How mutations in an antibody Fv change its predicted binding to a chromo domain

Target, Chromo domain-containing protein from rosids: MKDLSRDESKRAPITVVTAFDKDVEYILADRVIQKRGVPNYTEYLVKWKGLPDSEVSWERGDTLWQFTEHIQQYKDEDATMTS
Starting antibody Fv, VH and VL, each chain numbered sequentially from its first residue: VH: QVQLVQSGAEVKKPGSSVKVSCKASGGIDDLGFISWVRQAPGQGLEWMGWILIHDGSANYAQKFQGRVIITADESSNTAYMELNSLKSEDTAVYYCAKLENIDKDPGSSTGTFGLGIWGQGTMVTVSS VL: DIVLTQTPLSLPVSLGDQASISCRSSQSLTRRNGNSYLHWYLQKPGQSPKLLIYKASNRFSGVPDRFSGSGSGTDFTLKISRVEAEDLGVYFCSQNKRIFYYTFGAGTKLELK

The predicted pose of the binder on its target:
């Protein structure tokens, strides 16, 4: 016998993965967040399409799953700054 | 539209600190980002760092890491640059500049961010 | 760091001359979108720098059409078709291939003979 509660429990919860109701225009910067007791994670500074620069926001990389192409482009350009 | 007004000239002794202010005026527009650039007399321009006004997150050029502190007061639309442990080679004009997307092409994937609006400059002289 | 080398460092002219200023980058300034992120500024005596040209060839708002920029990758040129007295000052190239990280050339002083 399986119930919906057990099925949801067997799935790894992806509680931070919520679709954004807006589009990314640019990725402007990144930073690594270091907190005691938590694995390091990367945040990206996002410029949102149609919003002014005052509405840019730092977003966790894992919440930006819709925008993998923007993130990869940013990483590729950031890596080419080294000689 | 936006104007950046900086604090007045300063004369400092070696080993002291200076804090320069940069206030945005003349508009309700998005201040966003402020960058700091200095120019020693007769020399070129040297980028120091930037700050995102609304959350105070700042980044510094490696040369200034550990000596410069860039802060902001969003309620007054003012950014500050503090340079510590001053030496004679820090004598320069210090500029703030608004970092803004100057090319609104929606097809651009990274935007064109430039220093389109500059403050008038603040002369800092370090001498004994 | 990306080094920008300007030539000449001093450019004496007569009013009405054509002027040409070069900027060479130690690395390509081209991002994946094909654009080169090289910009030109003019600093008139006693003033702060003002943006003239962005992304190699685009004139900023209010910049006269006698100013033109060209080049891509590592080699860039600013031209002034007919120098006027208001054009005198120091011209800087600048790059921000990484969006918020700037380096500047040493400048070219445009001055009367």
């Amino acid at each position: 016998m399986k119930d919906l509660s057990r099925d949801e429990s067997k799935r790894a919860p992806i509680t931070v993965v919520t679709a954004f109701d807006k589009d990314v225009e640019y990725i402007l910067a990144d930073r690594v967040i270091q907190k005691r007791g938590v694995p390091n994670y990367t945040e990206y500074l996002v410029k949102w399409k149609g919003l002014p620069d005052s509405e840019v926001s730092w977003e966790r990389g894992d919440t930006l799953w819709q925008f993998t192409e923007h993130i990869q482009q940013y990483k590729d350009e950031d890596a080419t700054m080294t000689s | 539209q936006v104007q950046l007004v900086q604090s007045g000239a300063e004369v400092k002794k070696p080993g002291s600190s200076v804090k320069v202010s940069c206030k945005a005026s003349g508009g309700i527009d998005d201040l966003g980002f402020i960058s700091w650039v200095r120019q020693a007399p007769g020399q070129g321009l040297e980028w120091m760092g930037w700050i995102l006004i609304h959350d105070g997150s700042a980044n510094y050029a490696q040369k200034f890491q550990g000596r410069v502190i860039i802060t902001a007061d969003e309620s007054s639309n003012t950014a500050y640059m503090e340079l510590n442990s001053l030496k004679s080679e820090d004598t320069a004009v210090y500029y703030c500049a608004k970092l803004e997307n100057i090319d609104k092409d929606p097809g651009s994937s990274t935007g064109t961010f430039g220093l389109g609006i500059w403050g008038q400059g603040t002369m800092v002289t370090v001498s004994s | 760091d990306i080094v920008l080398t300007q030539t000449p460092l001093s450019l004496p002219v007569s009013l009405g001359d054509q002027a040409s200023i070069s900027c060479r980058s130690s690395q390509s300034l081209t991002r994946r979108n094909g654009n080169s992120y090289l910009h030109w500024y003019l600093q008139k005596p006693g003033q702060s720098p003002k943006l003239l040209i962005y992304k190699a060839s685009n004139r900023f708002s209010g910049v006269p059409d006698r100013f033109s920029g060209s080049g891509s990758g590592t080699d860039f040129t600013l031209k002034i078709s007919r120098v006027e007295a208001e054009d005198l000052g120091v011209y800087f190239c600048s790059q921000n291939k990484r969006i918020f990280y700037y380096t500047f050339g040493a400048g070219t002083k445009l001055e009367l003979k």
Every structure and every outcome described here is computed by a model; none has been measured in an experiment.

Problem: The starting antibody is the first working design. A mutant carries VH D30S, VH H54R, VH S109L and VL K97R. In CDR-H1, D30 packs against target D53 and S54 and hydrogen-bonds to their backbone. In CDR-H2, the H54 side chain bonds to the backbone of S54 and V56 and packs on V56. S109 in CDR-H3 lies lightly against E25 and Y26, and K97 in CDR-L3 packs on M81. Is this set a predicted upgrade?

Solution: No, it is more of a sidegrade: predicted binding is about the same, and the working design stays. S30 keeps only a faint touch on S54, while R54 still reaches the backbone of S54 and V56. L109 and R97 sit much as the old residues did. Arginine, like histidine, can hydrogen-bond, which probably helps position 54 tolerate the swap.

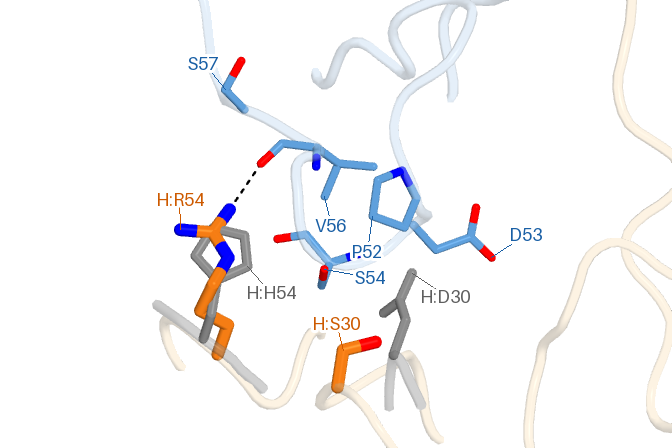
Close-up of VH H54R and VH D30S near target P52, D53, S54, V56 and S57, with the old side chains gray, the new ones orange and the target's residues blue. In every panel, a dashed line is a polar contact in that particular model; the description keeps to bonds found in a majority of the models.

Problem: Next come VH F33I, VH T110I, VL I99K and VL F100W. F33 in CDR-H1 packs on target L28, L45 and V56. T110 in CDR-H3 lightly meets Y26 and Q73. I99 and F100, neighbors in CDR-L3, both pack on L28. Is this combination predicted to make the binder stick more tightly to the target?

Solution: No, it is predicted to make binding worse, so the working design is unchanged. The model finds no pose reliable enough to show new contacts. One plausible cause is I99K, which puts a charge where a greasy side chain met L28, but the four mutations are not separated.

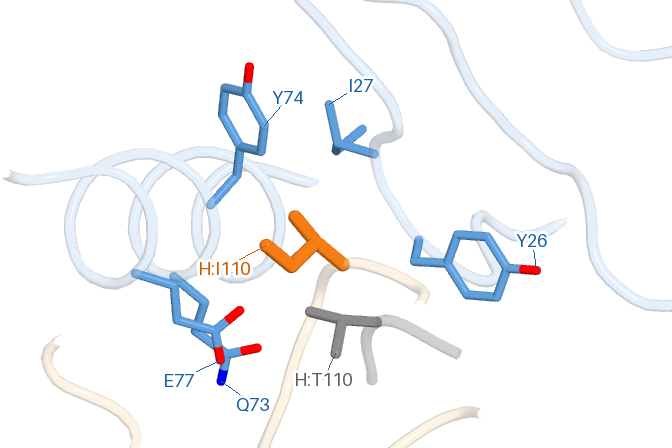
Close-up of VH T110I near target Y26, I27, Q73, Y74 and E77.

Problem: True or false: VH S109N together with VL I99M would boost the binder's predicted affinity for the target. S109 has only light contact with target E25 and Y26, and I99 packs on L28.

Solution: False; predicted affinity stays level, and the working design remains. N109 touches the same two residues just as lightly. M99 still reaches L28, though less closely. Elsewhere, VL R98 gains a salt bridge with target D30, while VH D30 loses its bond to the backbone of S54 and VH D55 loses its bond to W58. Methionine is also hydrophobic, which may be why position 99 accepts it.

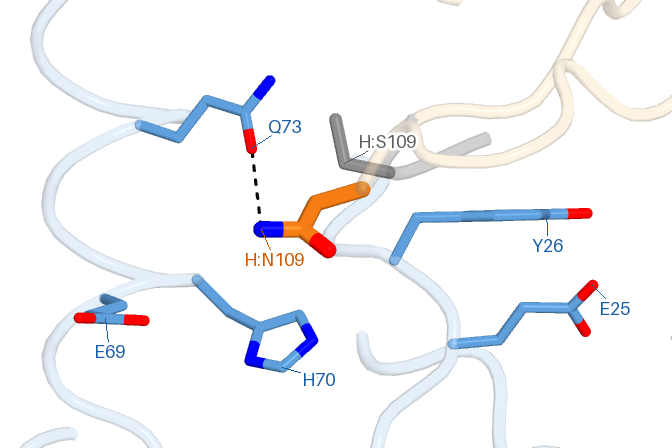
Close-up of VH S109N near target E25, Y26, E69, H70 and Q73.

Problem: How would a mutant with VH L52I, VH D55N, VH S108A and VL R32G compare with the working design in predicted binding: better or worse? In CDR-H2, L52 packs on target V56 and D55 hydrogen-bonds to W58. S108 in CDR-H3 has no steady partner on the target. R32 in CDR-L1 forms a salt bridge with D76.

Solution: Worse, by prediction, and the working design is kept. There is again no dependable pose, so the new contacts are unknown. Glycine has no side chain with which to replace the charge pairing of R32, a likely cost, though any of the other three mutations could contribute.

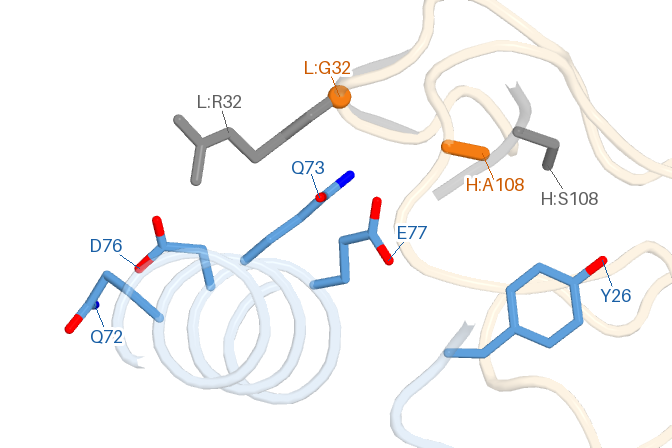
Close-up of VL R32G and VH S108A, the mutant laid onto the earlier design's pose, near target Y26, Q72, Q73, D76 and E77.

Problem: Is the pair VH H54Y and VL F100Y a predicted upgrade? H54 bonds through its side chain to the backbone of target S54 and V56 and packs on V56. F100 packs on L28.

Solution: No, a large downgrade in the prediction, and the working design stays. The mutant has no trustworthy pose. Tyrosine adds a polar hydroxyl to the ring that faced hydrophobic L28, which may hurt, but the bulkier residue at position 54 could matter as much. The pair cannot be split from this result.

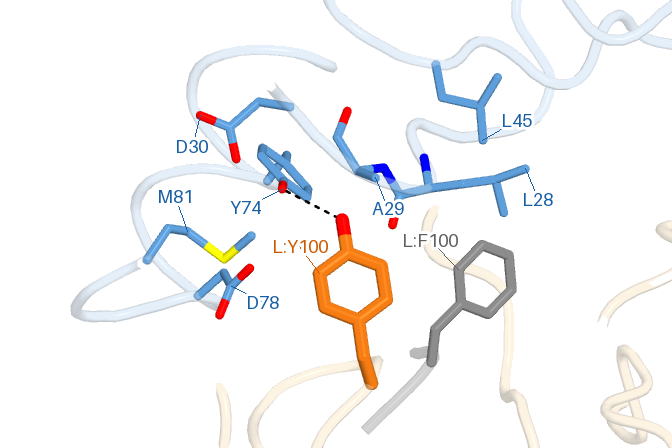
Close-up of VL F100Y near target L28, A29, D30, L45, Y74, D78 and M81.

Problem: Is the single mutation VL Y37R predicted to make the binder stick more tightly to the target? Y37 lies in CDR-L1 and has no steady contact with the target.

Solution: Yes, binding is predicted to improve, and the Y37R mutant becomes the working design. R37 itself touches nothing steadily either. The changes are around it: VL R31 now forms salt bridges with target E77 and D78, and VH S109 packs on Q73. In exchange, VH F113 leaves Y26, VL I2 leaves M81 and VL R98 loses its salt bridge with D78. An added positive charge facing an acidic stretch of target probably helps, even without direct contact.

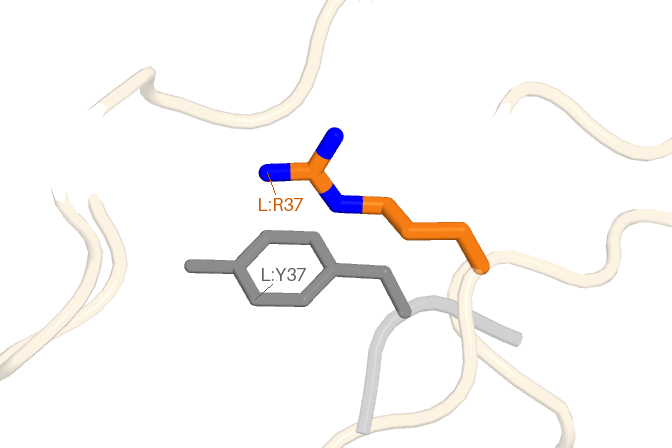
Close-up of VL Y37R, where no target residue is close enough to be drawn.

Problem: True or false: VH E100R would boost the binder's predicted affinity for the target. E100 sits in CDR-H3 without a steady target contact.

Solution: False; predicted affinity goes down, and the working design is unchanged. R100 makes no steady contact either, but the whole pose shifts. VH I102 now packs on target L28, K47 and D53, while H54 loses its bond to the backbone of S54, S109 leaves Q73 and F113 leaves L28. Reversing the charge may disturb how the loop sits, but the contacts do not show why.

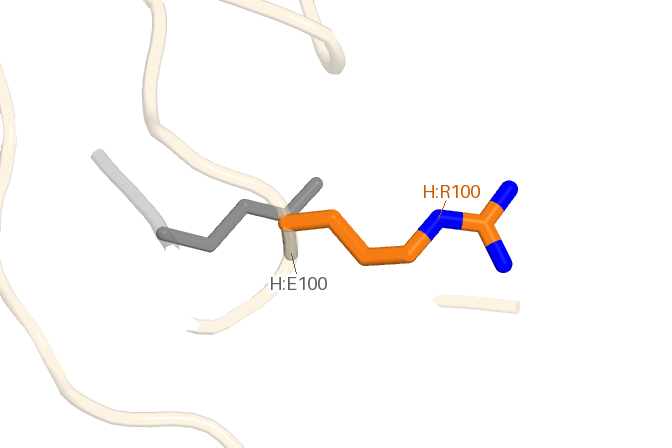
Close-up of VH E100R, the old binder laid onto the new pose, where no target residue is close enough to be drawn.

Problem: How would a mutant with VH H54R, VH S109L, VH G111P and VL R32S compare with the working design in predicted binding: better or worse? H54 bonds to the backbone of target S54 and V56 and packs on V56. S109 packs on Q73, and G111 only grazes Y26. R32 pairs with D76, packs on E77 and bonds to E77 through its own backbone.

Solution: Better, by prediction, and this mutant becomes the working design. L109 packs on E69, H70 and Q73, and its backbone bonds to Q73. P111 packs on Y26 and L28. R54 keeps its bond to the backbone of V56, while S32 bonds to Q73 and E77 and keeps the backbone bond to E77. VH L31 also gains packing on L28, D53 and V56. Some contacts go, including those of L52 with V56 and S57 with W58. The larger nonpolar surface in CDR-H3 is a likely contributor, but the effects of the four mutations are not separated.

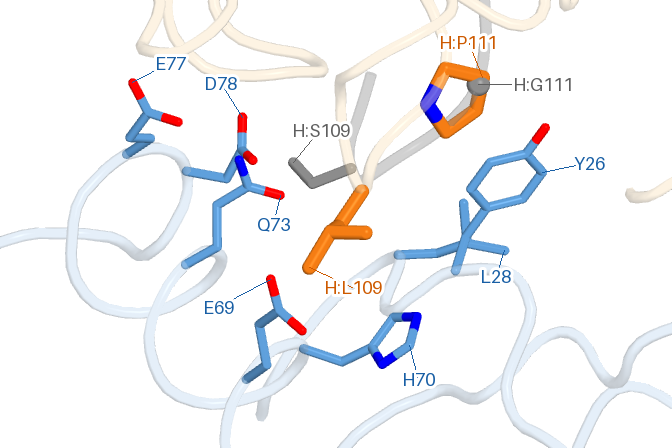
Close-up of VH S109L and VH G111P near target Y26, L28, E69, H70, Q73, E77 and D78.

Problem: Is the set VH L52A, VH D55G, VH S108N and VH P111Y a predicted upgrade? L52 lightly touches target L45. D55 forms a salt bridge with R31 and a hydrogen bond with W58. S108 brushes Q73, and P111 packs on Y26 and L28.

Solution: No, it is predicted to be a large downgrade, so the working design stays. Y111 gains bonds to E25 and K47 and packs on both and on Y26, but it leaves L28. G55 merely brushes R31 and W58, A52 still touches L45 lightly, and N108 now grazes E25. The pose shifts, and VH L31 loses its packing. Removing the negative charge of D55 beside R31 is a probable part of the cost, though not an isolated one.

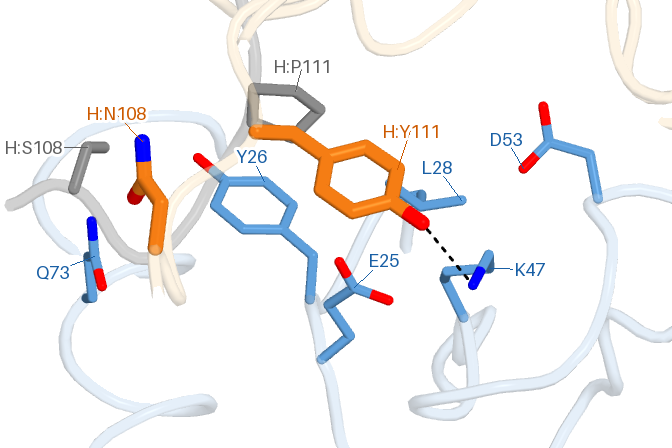
Close-up of VH P111Y and VH S108N near target E25, Y26, L28, K47, D53 and Q73.

Problem: Is VH E100R combined with VL I99P predicted to make the binder stick more tightly to the target? E100 still has no steady target contact. I99 packs on D78 and bonds to it through its backbone.

Solution: No, binding is predicted to be far worse, and the working design is kept. No reliable pose emerges. Proline lacks the backbone N-H that other residues have and stiffens the chain, so it may upset CDR-L3, but this pair alone cannot say which mutation does the damage.

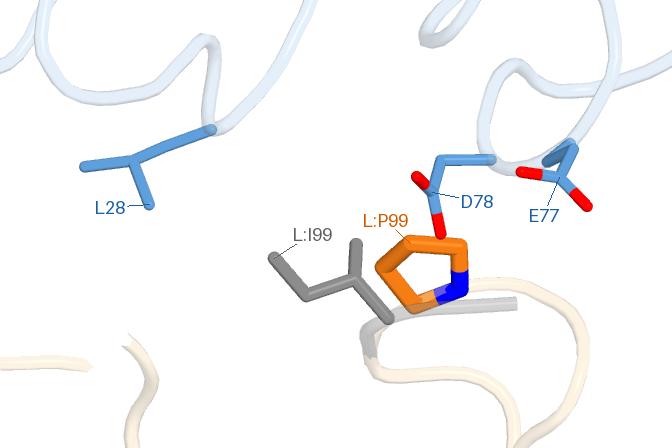
Close-up of VL I99P, the mutant laid onto the earlier design's pose, near target L28, E77 and D78.

Problem: True or false: VL I99P on its own would boost the binder's predicted affinity for the target. The contacts to begin with are the same: I99 packs on D78 and bonds to it through its backbone.

Solution: False; predicted affinity goes down, and the working design remains. P99 packs on Y74 instead, and its link to D78 is gone. The pose shifts: VH D55 loses its salt bridge with R31 and L109 leaves E69, although VL R98 gains a salt bridge with target D30. With no other mutation present, the predicted drop belongs to proline, probably because it cannot keep the backbone bond.

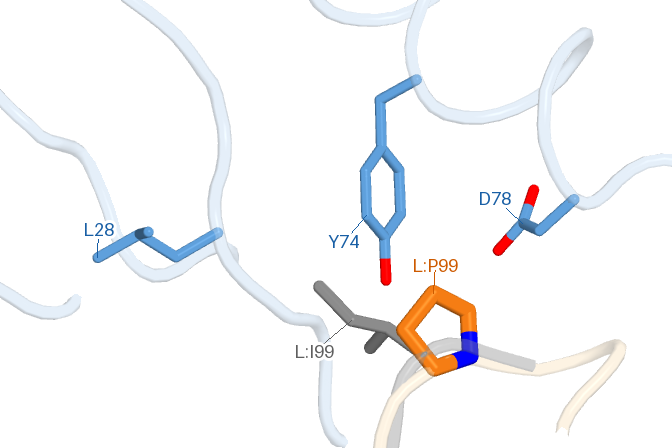
Close-up of VL I99P, the old binder laid onto the new pose, near target L28, Y74 and D78.

Problem: How would a mutant with VH R54H, VH P111L, VH F113R and VL I99Y compare with the working design in predicted binding: better or worse? R54 bonds to the backbone of target V56, P111 packs on Y26 and L28, F113 packs on L28, and I99 packs on D78 with a backbone bond to it.

Solution: Far worse, by prediction, so the working design is unchanged. H54 moves its bond to the backbone of S54, L111 keeps Y26 but not L28, and R113 barely meets L28. Y99 packs on L28 and D78 without the backbone bond. A charged arginine is a poor match for hydrophobic L28, a likely part of the loss, but the mutations act together.

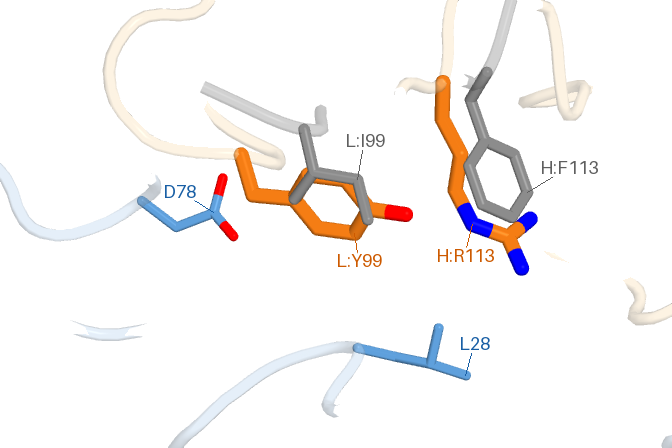
Close-up of VL I99Y and VH F113R near target L28 and D78.

Problem: Is the set VH S57D, VH L109Y, VL R31N and VL R98L a predicted upgrade? S57 lightly touches target R31 and W58. L109 packs on E69, H70 and Q73, with a backbone bond to Q73. VL R31 packs on E77 and forms salt bridges with E77 and D78. R98 packs on D78 and bonds to the backbone of A79.

Solution: No, a large predicted downgrade, and the working design stays. The model offers no credible pose. Two positive charges near acidic target residues disappear at once, which probably weakens the VL side, though the two VH mutations may add to the loss.

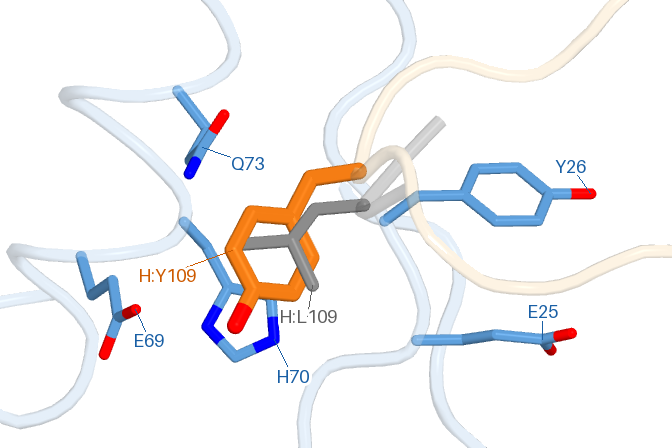
Close-up of VH L109Y near target E25, Y26, E69, H70 and Q73.

Problem: Is VH T110S with VL I99P predicted to make the binder stick more tightly to the target? T110 hydrogen-bonds to D78, and I99 both packs on D78 and bonds to it through its backbone.

Solution: No, binding is predicted to get worse, and the working design is kept. S110 only grazes Y26, and P99 again packs on Y74. The pose shifts; R54 and S57 gain bonds to the backbone of S54 and to W58, but D55 loses R31 and S32 loses its bond to Q73 and its backbone bond to E77. Proline alone already lowers the prediction, so the share due to T110S is unclear.

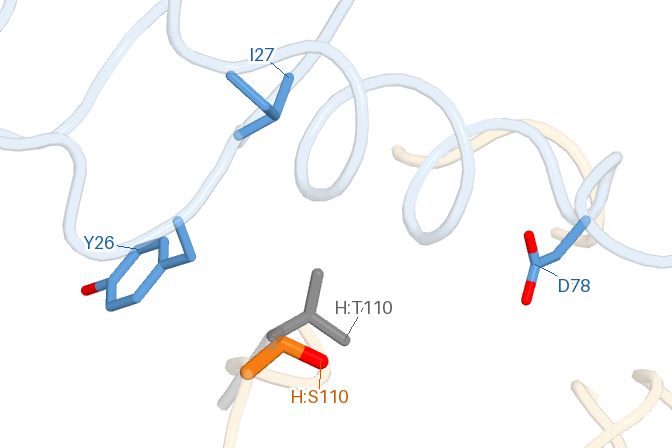
Close-up of VH T110S near target Y26, I27 and D78.

Problem: True or false: VH G32L with VL K97R would boost the binder's predicted affinity for the target. G32 in CDR-H1 has no steady target contact, and K97 lightly touches E77 and D78.

Solution: True, predicted affinity goes up, and this mutant becomes the working design. R97 forms a salt bridge with E77. L32 still has no steady contact, although nearby D30 now packs on S54 and L31 leaves L28. The new charge pairing is the clearest candidate for the gain, but the effect of G32L is not isolated.

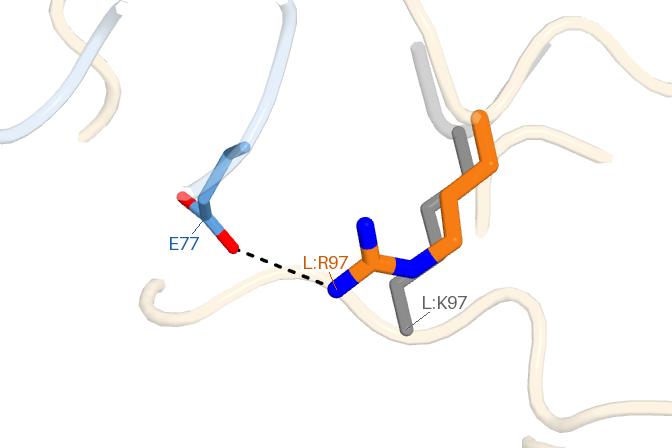
Close-up of VL K97R near target E77.

Problem: How would a mutant with VH G107N and VL R31D compare with the working design in predicted binding: better or worse? G107 in CDR-H3 has no steady target contact. VL R31 packs on target E77 and forms salt bridges with E77 and D78.

Solution: Far worse, by prediction, and the working design stays. D31 places a negative charge near negative E77, and like charges repel, which probably accounts for much of the drop. The salt bridge from VL R37 to D78 and the contacts of VH T110 with D78 are also lost. N107 touches nothing steadily, though its part is not tested alone.

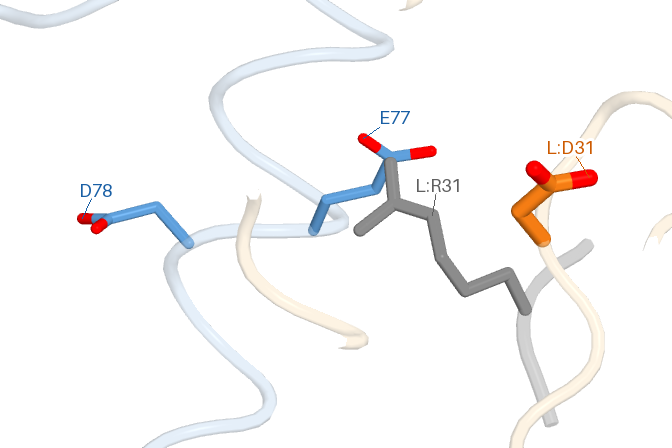
Close-up of VL R31D near target E77 and D78.

The overall best is therefore the mutant that added VH G32L and VL K97R. Relative to the start it carries VH G32L, H54R, S109L and G111P, and VL R32S, Y37R and K97R. It is predicted to bind far better than the starting antibody, with moderate confidence in its interface.

Final design, VH and VL: VH: QVQLVQSGAEVKKPGSSVKVSCKASGGIDDLLFISWVRQAPGQGLEWMGWILIRDGSANYAQKFQGRVIITADESSNTAYMELNSLKSEDTAVYYCAKLENIDKDPGSLTPTFGLGIWGQGTMVTVSS VL: DIVLTQTPLSLPVSLGDQASISCRSSQSLTRSNGNSRLHWYLQKPGQSPKLLIYKASNRFSGVPDRFSGSGSGTDFTLKISRVEAEDLGVYFCSQNRRIFYYTFGAGTKLELK

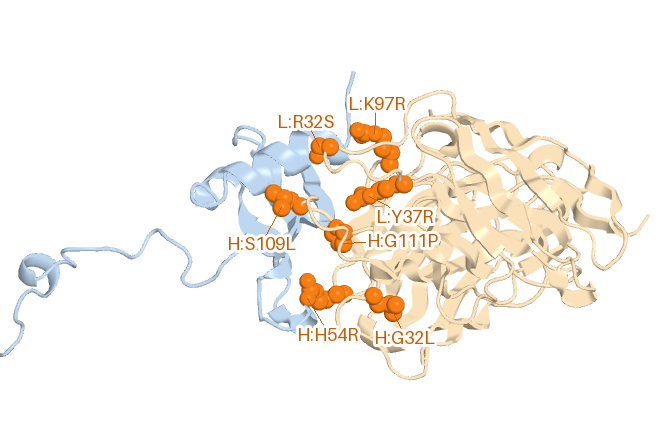
The whole final complex, with the target pale blue, the binder pale orange and the side chains that differ from the start shown as orange spheres.

What does this target want from a binder? On the VL side, the predictions favor positive charge facing target E77 and D78. Arginine at VL 31, 37 and 97 forms salt bridges there in the final model, and R98 packs on D78 and bonds to the backbone of A79. Y37R is the only one of these tested alone. The predictions advise against acid at VL 31, and suggest caution about losing charge at 31 or 98. VL 32 is less clear: serine appears in an improved set, glycine in a poorer one.

At VL 99 the predictions favor isoleucine, which packs on L28 and D78 and holds D78 through its backbone. Methionine looks tolerable, while proline is unfavorable even alone. At VL 100, keeping phenylalanine is the cautious choice, since tryptophan and tyrosine appear only in losing sets.

On the VH side, the target's hydrophobic patch around L28 appears to suit nonpolar side chains: F33 beside L45, P111 on Y26 and L28, and F113 on L28. Leucine at VH 109 covers H70 and Q73. Histidine or arginine at VH 54 can bond to the target's backbone. D55 can bond to W58, and both sets that replace it are predicted to fare worse. T110 bonds to D78 and seems best kept, with some doubt. Finally, the predictions favor keeping E100 over arginine, although it touches nothing: a residue without direct contact can still matter.